Q: What is the target, and what is the starting design?

A: The target is a DUF192 domain-containing protein from a Bdellovibrionales bacterium, possibly just one domain of it. The binder is a 65-residue minibinder. All structures and binding effects here come from prediction, not measurement.

Q: Here is the target sequence: MKLINQTRNNTICENVIEATSLFDRARGLLGYQSLTSDSTMWIAKCNSIHTWFMKFPIDVVFVDRGLVVKKVITNLRPWRITFPVWSADSVFEFNAGIAKNQNIQPGDQLYVGR

And here is the starting binder: MEWIIEYLARAFGINSPAFRKRLREFLERLARRNPPPDEDDDYWDPNPTEEEKAFFRRFIREAAQ

Modelled complex:
């Protein structure tokens, strides 16, 4: 599965890894080290995340049920907790720098598929 | 502060009243030094010391037993 920005007509990541909210717990226990630059973690039914136990910063993209971007947080350092984004339904997490490099903006229409 | 305590307790599977009380005390100490900002801000940065990080790692490990 790829993550595509339909508004900007580009592919953000070639590999979407689907996760549940329980992934945050496993992240701390498994010593999660990094995503590849070509991967994103898609956390369903999530409007807040934490980076406790992370060892590197990440970019975080909150989207609604239609995959429209509602908020982008870049370079979120370890040992943070985000406030809920009440309009969001899920979250994409990336290695830091991806959101800026791919110019992901609030209002962009995203798509997950072929 | 209450939502942060609930969020982290759920994220780390902390159900015991004793461990939840210890979690609250730890988070309140962090918050006294670096208070959570208003809801309109993006995130809370508690800025824990290396000792506080190590404490929390042990605490979560202990609570998971």
């Amino acid at each position: 599965m790829k993550l595509i920005n339909q508004t900007r007509n580009n592919t953000i990541c070639e590999n979407v890894i689907e996760a549940t909210s329980l992934f945050d717990r496993a992240r701390g226990l498994l010593g999660y080290q990094s995503l590849t630059s070509d991967s994103t973690m898609w956390i369903a039914k999530c409007n807040s995340i934490h980076t406790w136990f992370m060892k590197f910063p990440i970019d975080v993209v909150f989207v609604d049920r239609g995959l429209v971007v509602k908020k982008v947080i870049t370079n979120l350092r370890p040992w943070r907790i985000t406030f809920p984004v009440w309009s969001a339904d899920s979250v994409f997490e990336f290695n830091a720098g991806i959101a800026k490099n791919q110019n992901i903006q609030p209002g962009d229409q995203l798509y997950v598929g072929r | 502060m209450e939502w942060i305590i609930e969020y982290l307790a759920r994220a780390f599977g902390i159900n015991s009243p004793a461990f939840r009380k210890r979690l609250r005390e730890f988070l309140e100490r962090l918050a006294r030094r670096n208070p959570p900002p208003d809801e309109d801000d993006d995130y809370w940065d508690p800025n824990p010391t290396e000792e506080e990080k190590a404490f929390f790692r042990r605490f979560i490990r202990e609570a998971a037993q």

How do they sit together?

A: The binder has three helices, with a long loop between the second and third. Helix 1 lies along target Ser48, Ile49, His50 and Ile81. Side chains from every helix gather around target Trp52, and helix 3 also covers target Phe53 and Trp79. The loop forms backbone hydrogen bonds with target Ile81 and Phe83, while its Asp42 and Asp45 make salt bridges to target Lys71 and Arg80, respectively. This design is the first reference, meaning the best so far, on which each new design is built and against which it is compared.

Q: What does Asp45→Glu + Arg57→Val do?

A: It is predicted to weaken binding. In the loop, Glu45 keeps the salt bridge to target Arg80, and on helix 3, Val57 still touches target Phe53. With the same partners as before, the contacts leave the decline unexplained.

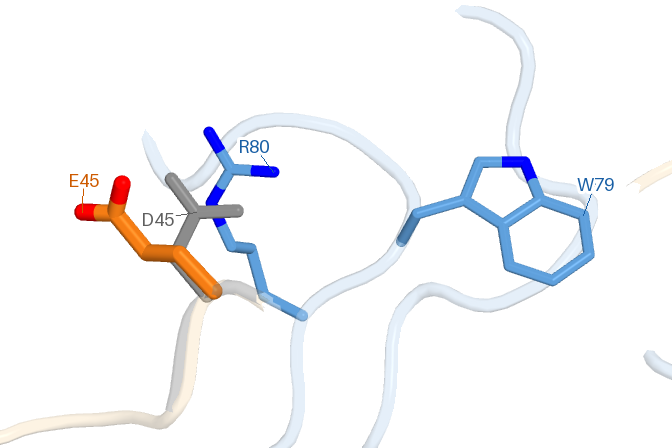
Asp45→Glu near target Trp79 and Arg80, with the old side chain gray, the new one orange and target residues blue. In every panel, a dashed line is a polar contact in that particular model; the text goes by what most predictions agree on, which may be fewer bonds.

Q: And Pro46→Tyr + Arg57→Val?

A: This design is predicted to bind far worse, and no reliable placement emerges. Binder Pro46 only grazes target Trp52 and Trp79, but its rigid ring may help shape the loop. Its role cannot be separated from that of Arg57, which lies against target Phe53.

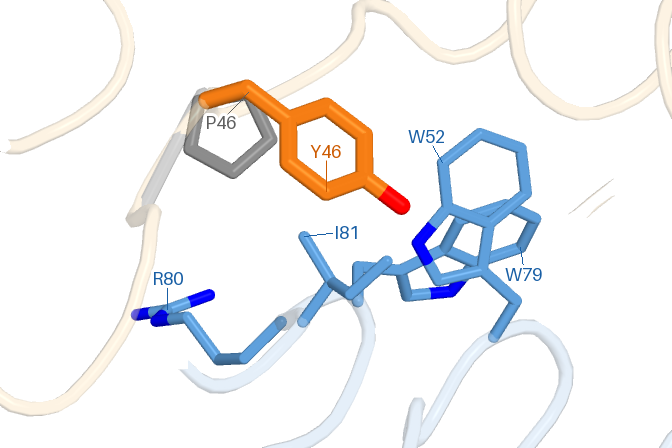
Pro46→Tyr with target Trp52, Trp79, Arg80 and Ile81.

Q: How about Asp41→Ala + Ala64→Asn?

A: The pair is predicted to strengthen binding and becomes the reference. At the end of helix 3, Ala64 has no consistent partner, whereas Asn64 hydrogen-bonds to target Arg25 and rests on target Leu29. Loop position 41 skims target Phe83 either way. The amide's added reach may help, though so might removing a charge from the acidic loop.

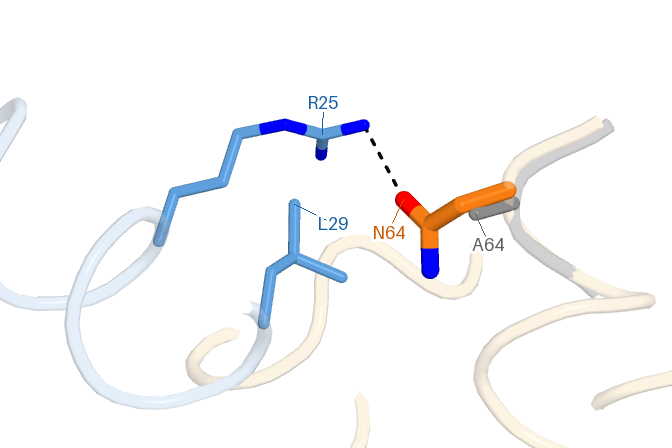
Ala64→Asn with target Arg25 and Leu29.

Q: What happens with Trp3→Tyr + Leu8→His + Lys53→Phe?

A: Binding is predicted to weaken sharply. On helix 1, Tyr3 keeps target Pro84 and hydrogen-bonds to target Ser48, but gives up tryptophan's contacts with Ile81 and Phe83. His8 hydrogen-bonds to target Trp52 and leaves His50. The binder's new Phe53 extends from target Trp79 to Trp52 and Phe53, while binder Leu27, Phe56 and Ile60 lose contacts. The new hydrogen bonds seem poor compensation for disturbed nonpolar packing.

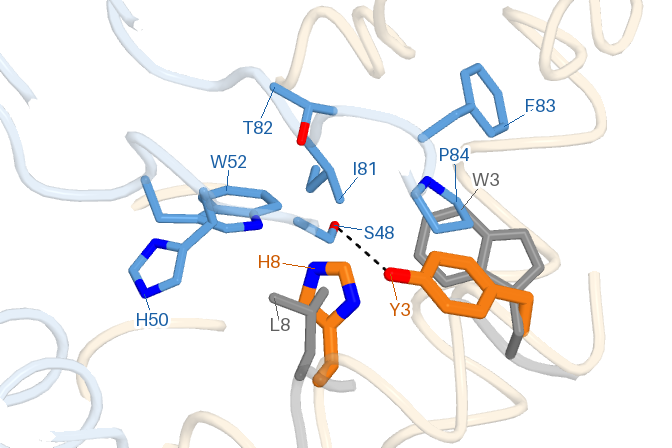
Trp3→Tyr and Leu8→His with target Ser48, His50, Trp52, Ile81, Phe83 and Pro84.

Q: What about Pro36→Met + Asp38→Tyr + Arg57→Trp?

A: It is predicted to bind much worse. Both loop positions lose their faint touch on target Phe83. Trp57 spreads beyond target Phe53 to Trp52 and Trp79, but binder Ile60 loses target Phe53. The large ring may crowd its neighbors, or the loop may suffer without its proline.

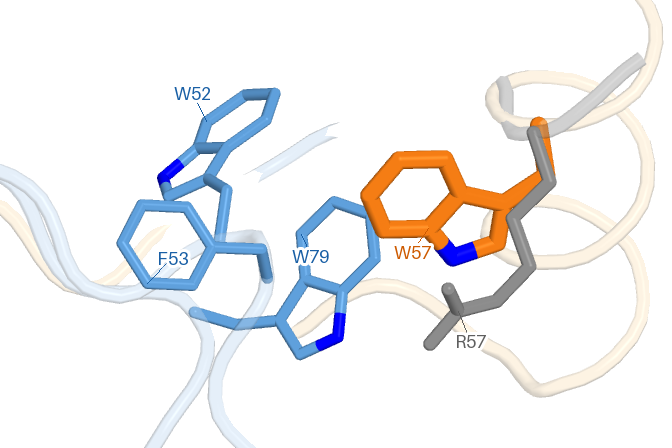
Arg57→Trp with target Trp52, Phe53 and Trp79.

Q: How does Ile4→Ala + Tyr7→Leu + Ala11→Ser fare?

A: This design is predicted to bind better, and all three helix 1 mutations carry forward into the new reference. Leu7 still covers target Ser48, Ile49 and His50, though without tyrosine's hydrogen bonds to the target backbone or its Ile81 contact. Ala4 settles on target Ile81, which Ile4 only brushes, and Ser11 turns a marginal contact with target His50 into a hydrogen bond. Binder Leu30 also reaches target Trp52, while Arg57 comes near the similarly charged target Lys55. Smaller side chains at 4 and 7 may let the helix seat more closely, but no mutation can be credited alone.

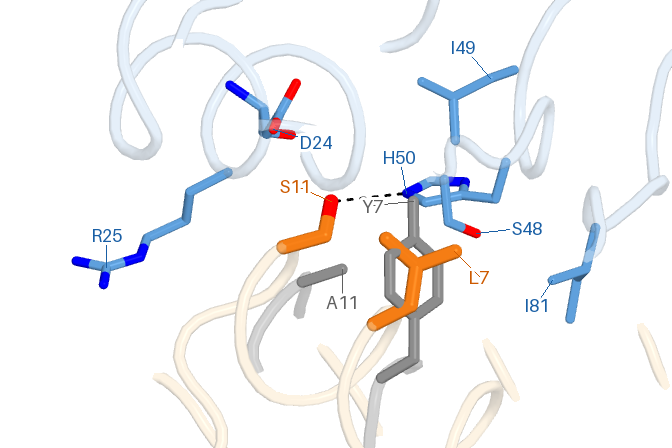
Tyr7→Leu and Ala11→Ser with target Asp24, Arg25, Ser48, Ile49, His50 and Ile81.

Q: What comes of Trp44→Lys + Ile60→Tyr?

A: The pair is predicted to weaken binding greatly, leaving the binder's position uncertain. In the reference, loop residue Trp44 both lies on target Ile81 and pairs with its backbone, while Ile60 on helix 3 just skims target Leu29 and Phe53. A charge beside Ile81 could be responsible, as could extra bulk at 60.

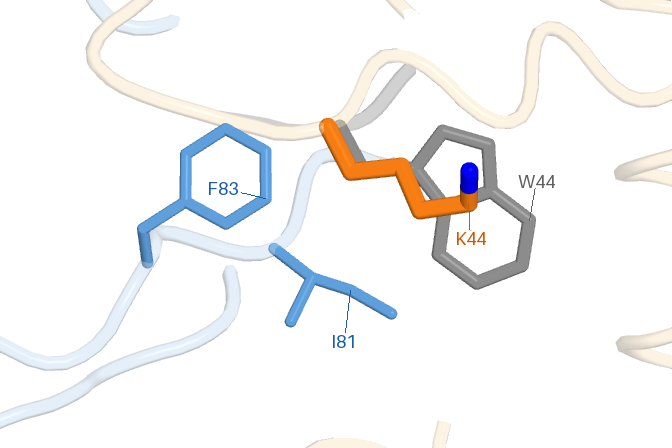
Trp44→Lys with target Ile81 and Phe83.

Q: And Phe12→Pro + Leu27→Arg + Leu30→Tyr?

A: It is predicted to bind far worse, with no dependable bound arrangement. Binder Phe12 normally covers target Gly28, His50 and Phe53, and both helix 2 leucines lean on target Trp52. Proline can disrupt helix 1, and arginine brings charge into a nonpolar cluster, so the binder's own fold may suffer too.

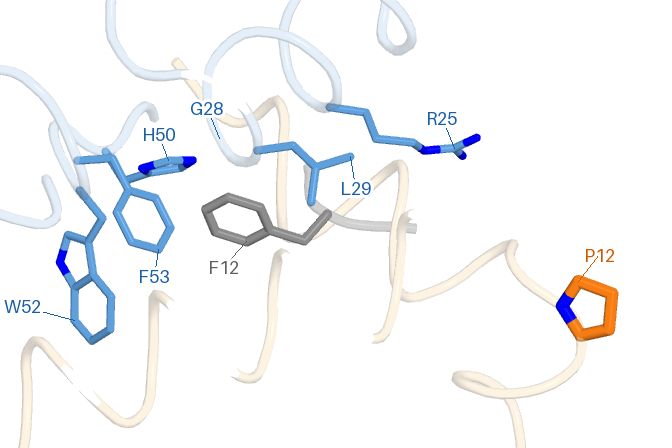
Phe12→Pro, laid onto the earlier design's pose, with target Arg25, Gly28, Leu29, His50, Trp52 and Phe53.

Q: What does Phe12→Leu + Phe26→Tyr + Phe56→Ile give?

A: These mutations are predicted to weaken binding substantially. Leu12 keeps target Gly28 but misses His50 and Phe53, and Ile56 on helix 3 keeps target Trp79 but misses Trp52 and Phe53. Tyr26 stays on target Trp52, while binder Leu8 loses target Ile81. Removing both rings together probably leaves the aromatic patch poorly covered.

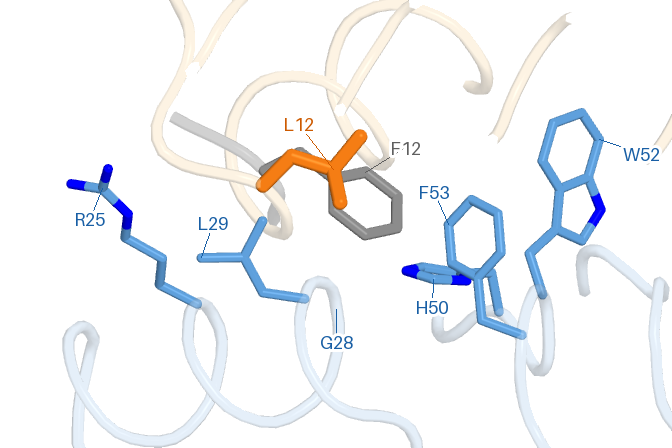
Phe12→Leu with target Arg25, Gly28, Leu29, His50, Trp52 and Phe53.

Q: What about Ala4→Gly + Pro48→Gly?

A: This design is predicted to bind worse. Binder position 4 lets go of target Ile81, and loop position 48 of target Trp79. Binder Ser11 and Phe12 shift toward target Ala26 and Leu30, respectively. Glycine offers no side chain for packing and probably loosens both helix and loop.

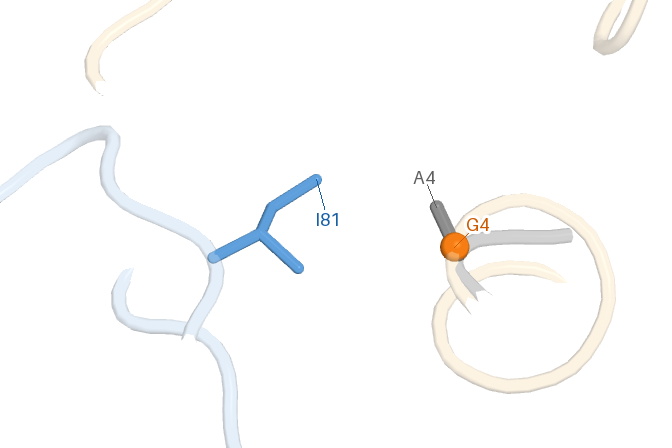
Ala4→Gly with target Ile81.

Q: How does Trp44→Val + Phe56→Leu compare?

A: Binding is predicted to weaken. Val44 preserves the backbone hydrogen bond to target Ile81, but its side chain meets target Phe83 instead. Leu56 retains target Trp52 and Trp79 but drops Phe53, and binder Ala4 and Leu30 lose their contacts. Backbone pairing alone may not make up for the reduced packing.

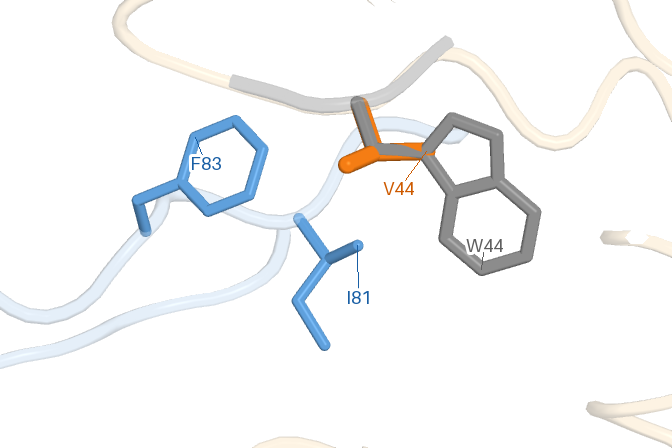
Trp44→Val with target Ile81 and Phe83.

Q: And Leu7→Ala + Phe12→Leu + Leu27→Pro?

A: The result is predicted to bind much worse. Ala7 reaches only target Ser48, leaving Ile49 and His50, and Leu12 keeps only target Phe53. Pro27 scarcely meets target Trp52 and may kink helix 2. Binder Arg10 picks up target Cys46 and the Ser48 backbone, apparently too little to compensate.

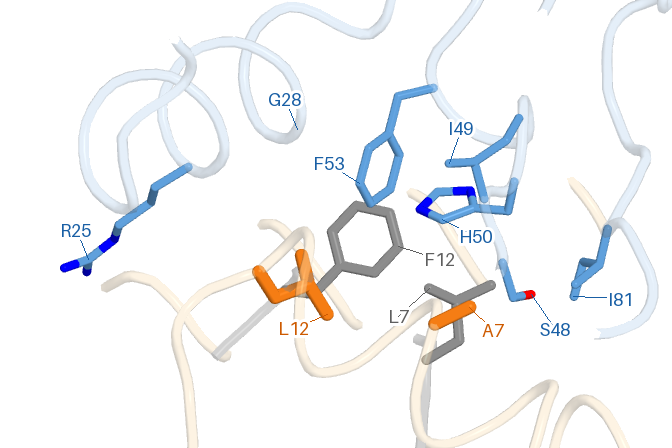
Phe12→Leu and Leu7→Ala with target Arg25, Gly28, Ser48, Ile49, His50, Phe53 and Ile81.

Q: What happens with Phe12→Leu + Asp45→Tyr?

A: It is predicted to weaken binding. Leu12 holds target Gly28 and Phe53 but again misses His50. Tyr45 lies against target Trp79 and Arg80, but being uncharged, it cannot form aspartate's salt bridge to Arg80. Either loss could matter.

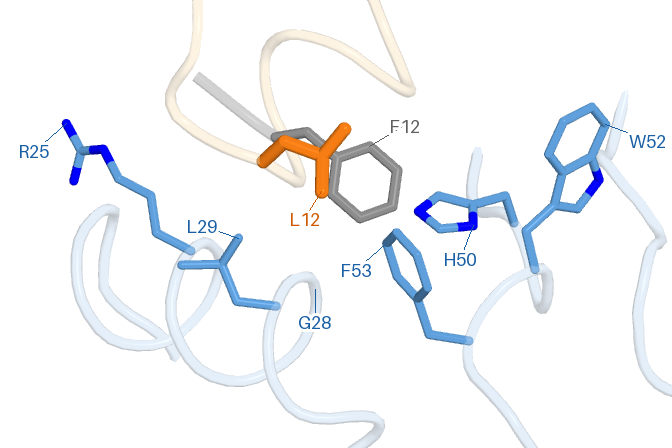
Phe12→Leu with target Arg25, Gly28, Leu29, His50, Trp52 and Phe53.

Q: How about Leu7→His + Ser11→Trp + Phe12→Glu?

A: This design is predicted to bind far worse. Each new side chain hydrogen-bonds to target His50 or its backbone, while His7 adds target Ile81 and Trp11 reaches target Leu22 and Ile49. Yet Glu12 gives up all of phenylalanine's packing, and binder Trp3, Ala4 and Leu30 lose contacts. Added bulk may displace helix 1, and a carboxylate probably suits the nonpolar spot at 12 poorly.

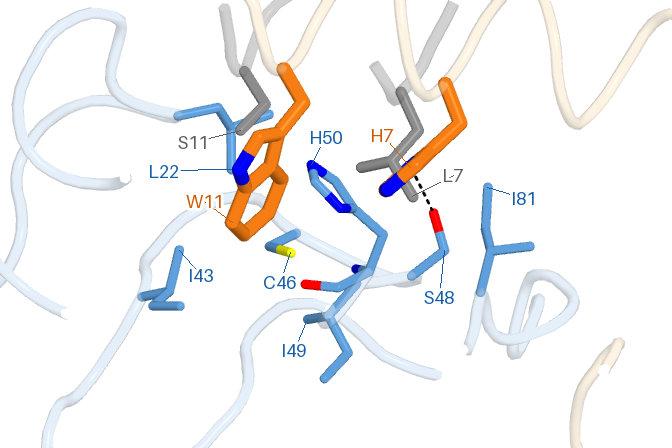
Ser11→Trp and Leu7→His with target Leu22, Ser48, Ile49, His50 and Ile81.

Q: What does Phe12→Ser + Leu30→Thr do?

A: The pair is predicted to weaken binding markedly. Ser12 only grazes target Arg25 and Phe53, and Thr30 falls away from target Trp52. Binder Leu8 and Arg57 also lose packing. Small polar side chains seem unable to fill the space around the target's rings.

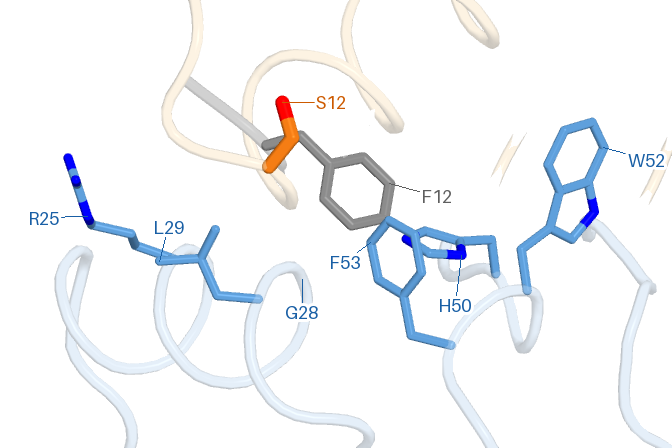
Phe12→Ser with target Arg25, Gly28, Leu29, His50, Trp52 and Phe53.

Q: And Leu27→Ile + Arg57→His?

A: It is predicted to bind about as well, so the reference stays. Ile27 preserves the nonpolar contact with target Trp52, and His57 the contact with target Phe53. The like-charge pairing with target Lys55 disappears without evident benefit, suggesting that it costs little.

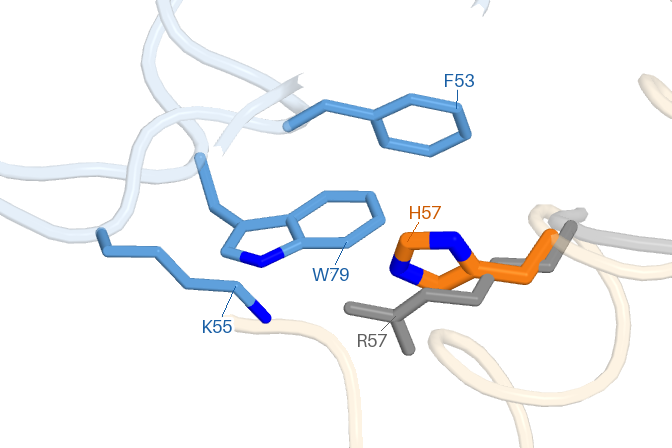
Arg57→His with target Phe53, Lys55 and Trp79.

Q: What about Ser11→Thr + Ala41→Arg + Phe56→Ile?

A: These are predicted to leave binding roughly unchanged, and are not carried forward. Thr11 touches target His50 without the hydrogen bond, which therefore looks dispensable. Arg41, like alanine, merely skims target Lys71 and Phe83. Here, with binder Phe12 intact, Ile56 maintains contact with target Trp52, Phe53 and Trp79, so position 56 apparently need not be aromatic.

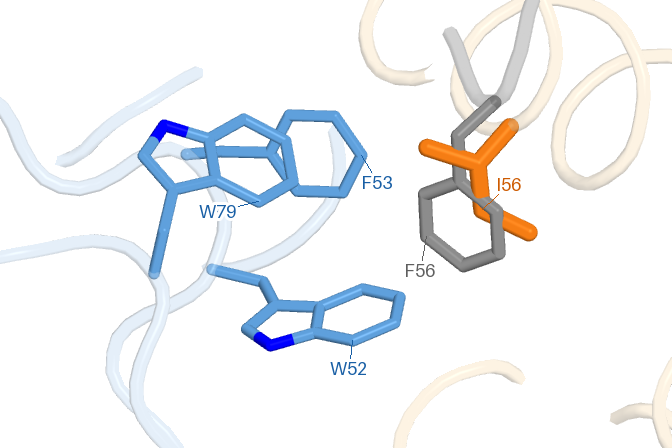
Phe56→Ile with target Trp52, Phe53 and Trp79.

Q: How does Leu8→Asp + Tyr43→Val fare?

A: This design is predicted to bind worse. Asp8 hydrogen-bonds to target Trp52 but loses leucine's contacts with His50 and Ile81, and binder Phe26 and Leu27 also leave that tryptophan. In the loop, Val43 keeps target Ile73, Leu76 and Arg80 but not Thr82. A charge in the nonpolar cluster is a plausible cost, as is the shorter loop side chain.

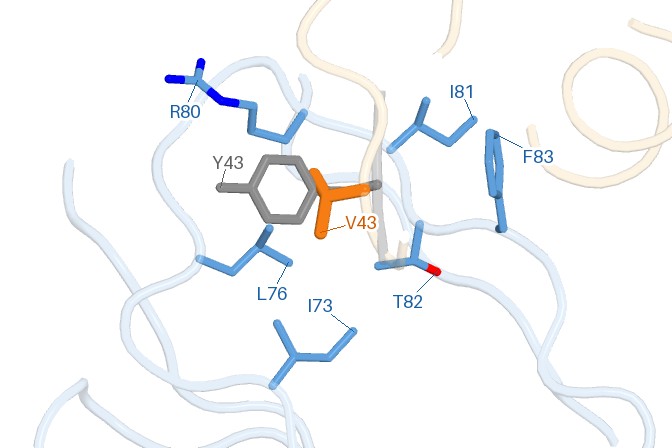
Tyr43→Val with target Ile73, Leu76, Arg80, Ile81, Thr82 and Phe83.

Q: And Pro36→Arg + Tyr43→Ile + Phe56→Leu?

A: The combination is predicted to weaken binding. Arg36 remains marginal at target Phe83, and Leu56 keeps phenylalanine's partners. Ile43 retains target Leu76 and Arg80 but loses Ile73 and Thr82, while binder Ala4 and Leu30 lose their contacts. Tyrosine's broad ring may span this surface better, though its effect is not isolated.

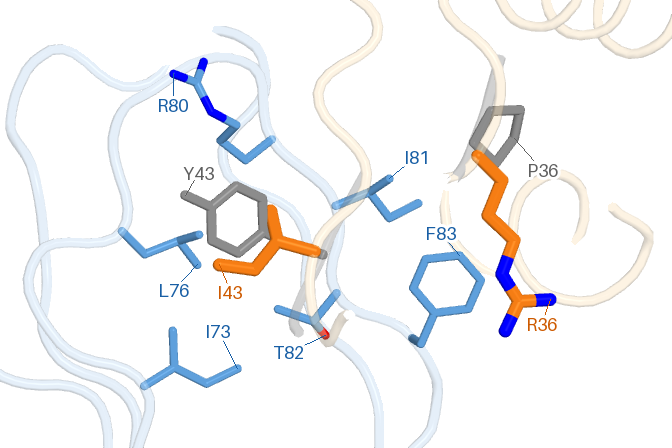
Tyr43→Ile and Pro36→Arg with target Ile73, Leu76, Arg80, Thr82 and Phe83.

Q: Which design is best overall?

A: It is the one carrying Ile4→Ala + Tyr7→Leu + Ala11→Ser + Asp41→Ala + Ala64→Asn, which is predicted to bind far better than the start. Its interface is modelled with confidence, although Asn64's earlier contacts are no longer among the steady ones.

Its sequence is: MEWAIELLARSFGINSPAFRKRLREFLERLARRNPPPDEDADYWDPNPTEEEKAFFRRFIREANQ

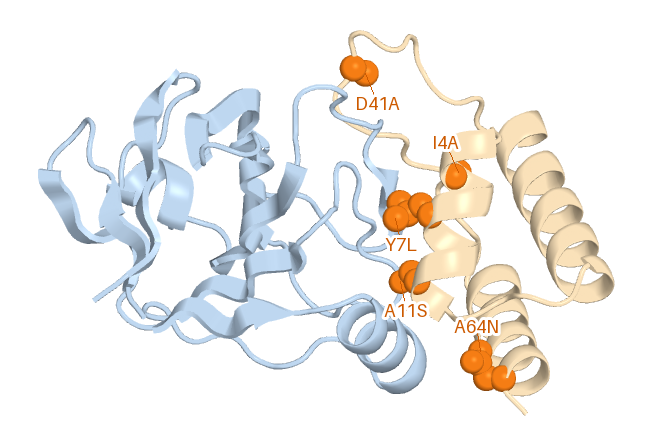
The final complex, with the target pale blue, the binder pale orange and side chains that differ from the start as orange spheres.

Q: What does this target want from a binder?

A: The predictions favor nonpolar cover over target His50, Trp52, Phe53, Trp79 and Ile81, though mutations come in groups, so individual preferences are inferred. On the binder, that means phenylalanine at 12, where every replacement accompanies weaker predicted binding, along with Trp3, Leu8, Phe26 and Leu30. Positions 27 and 56 can accept isoleucine. Helix 1 does well with alanine at 4, leucine at 7 and a small hydroxyl-bearing residue at 11.

In the loop, the predictions favor keeping Tyr43 and Trp44 against the target strand, Asp42 and Asp45 opposite target Lys71 and Arg80, and the prolines. They disfavor proline or glycine in the helices, charged or small polar residues in the nonpolar cluster, and new hydrogen bonds or bulky rings that come at the expense of existing packing.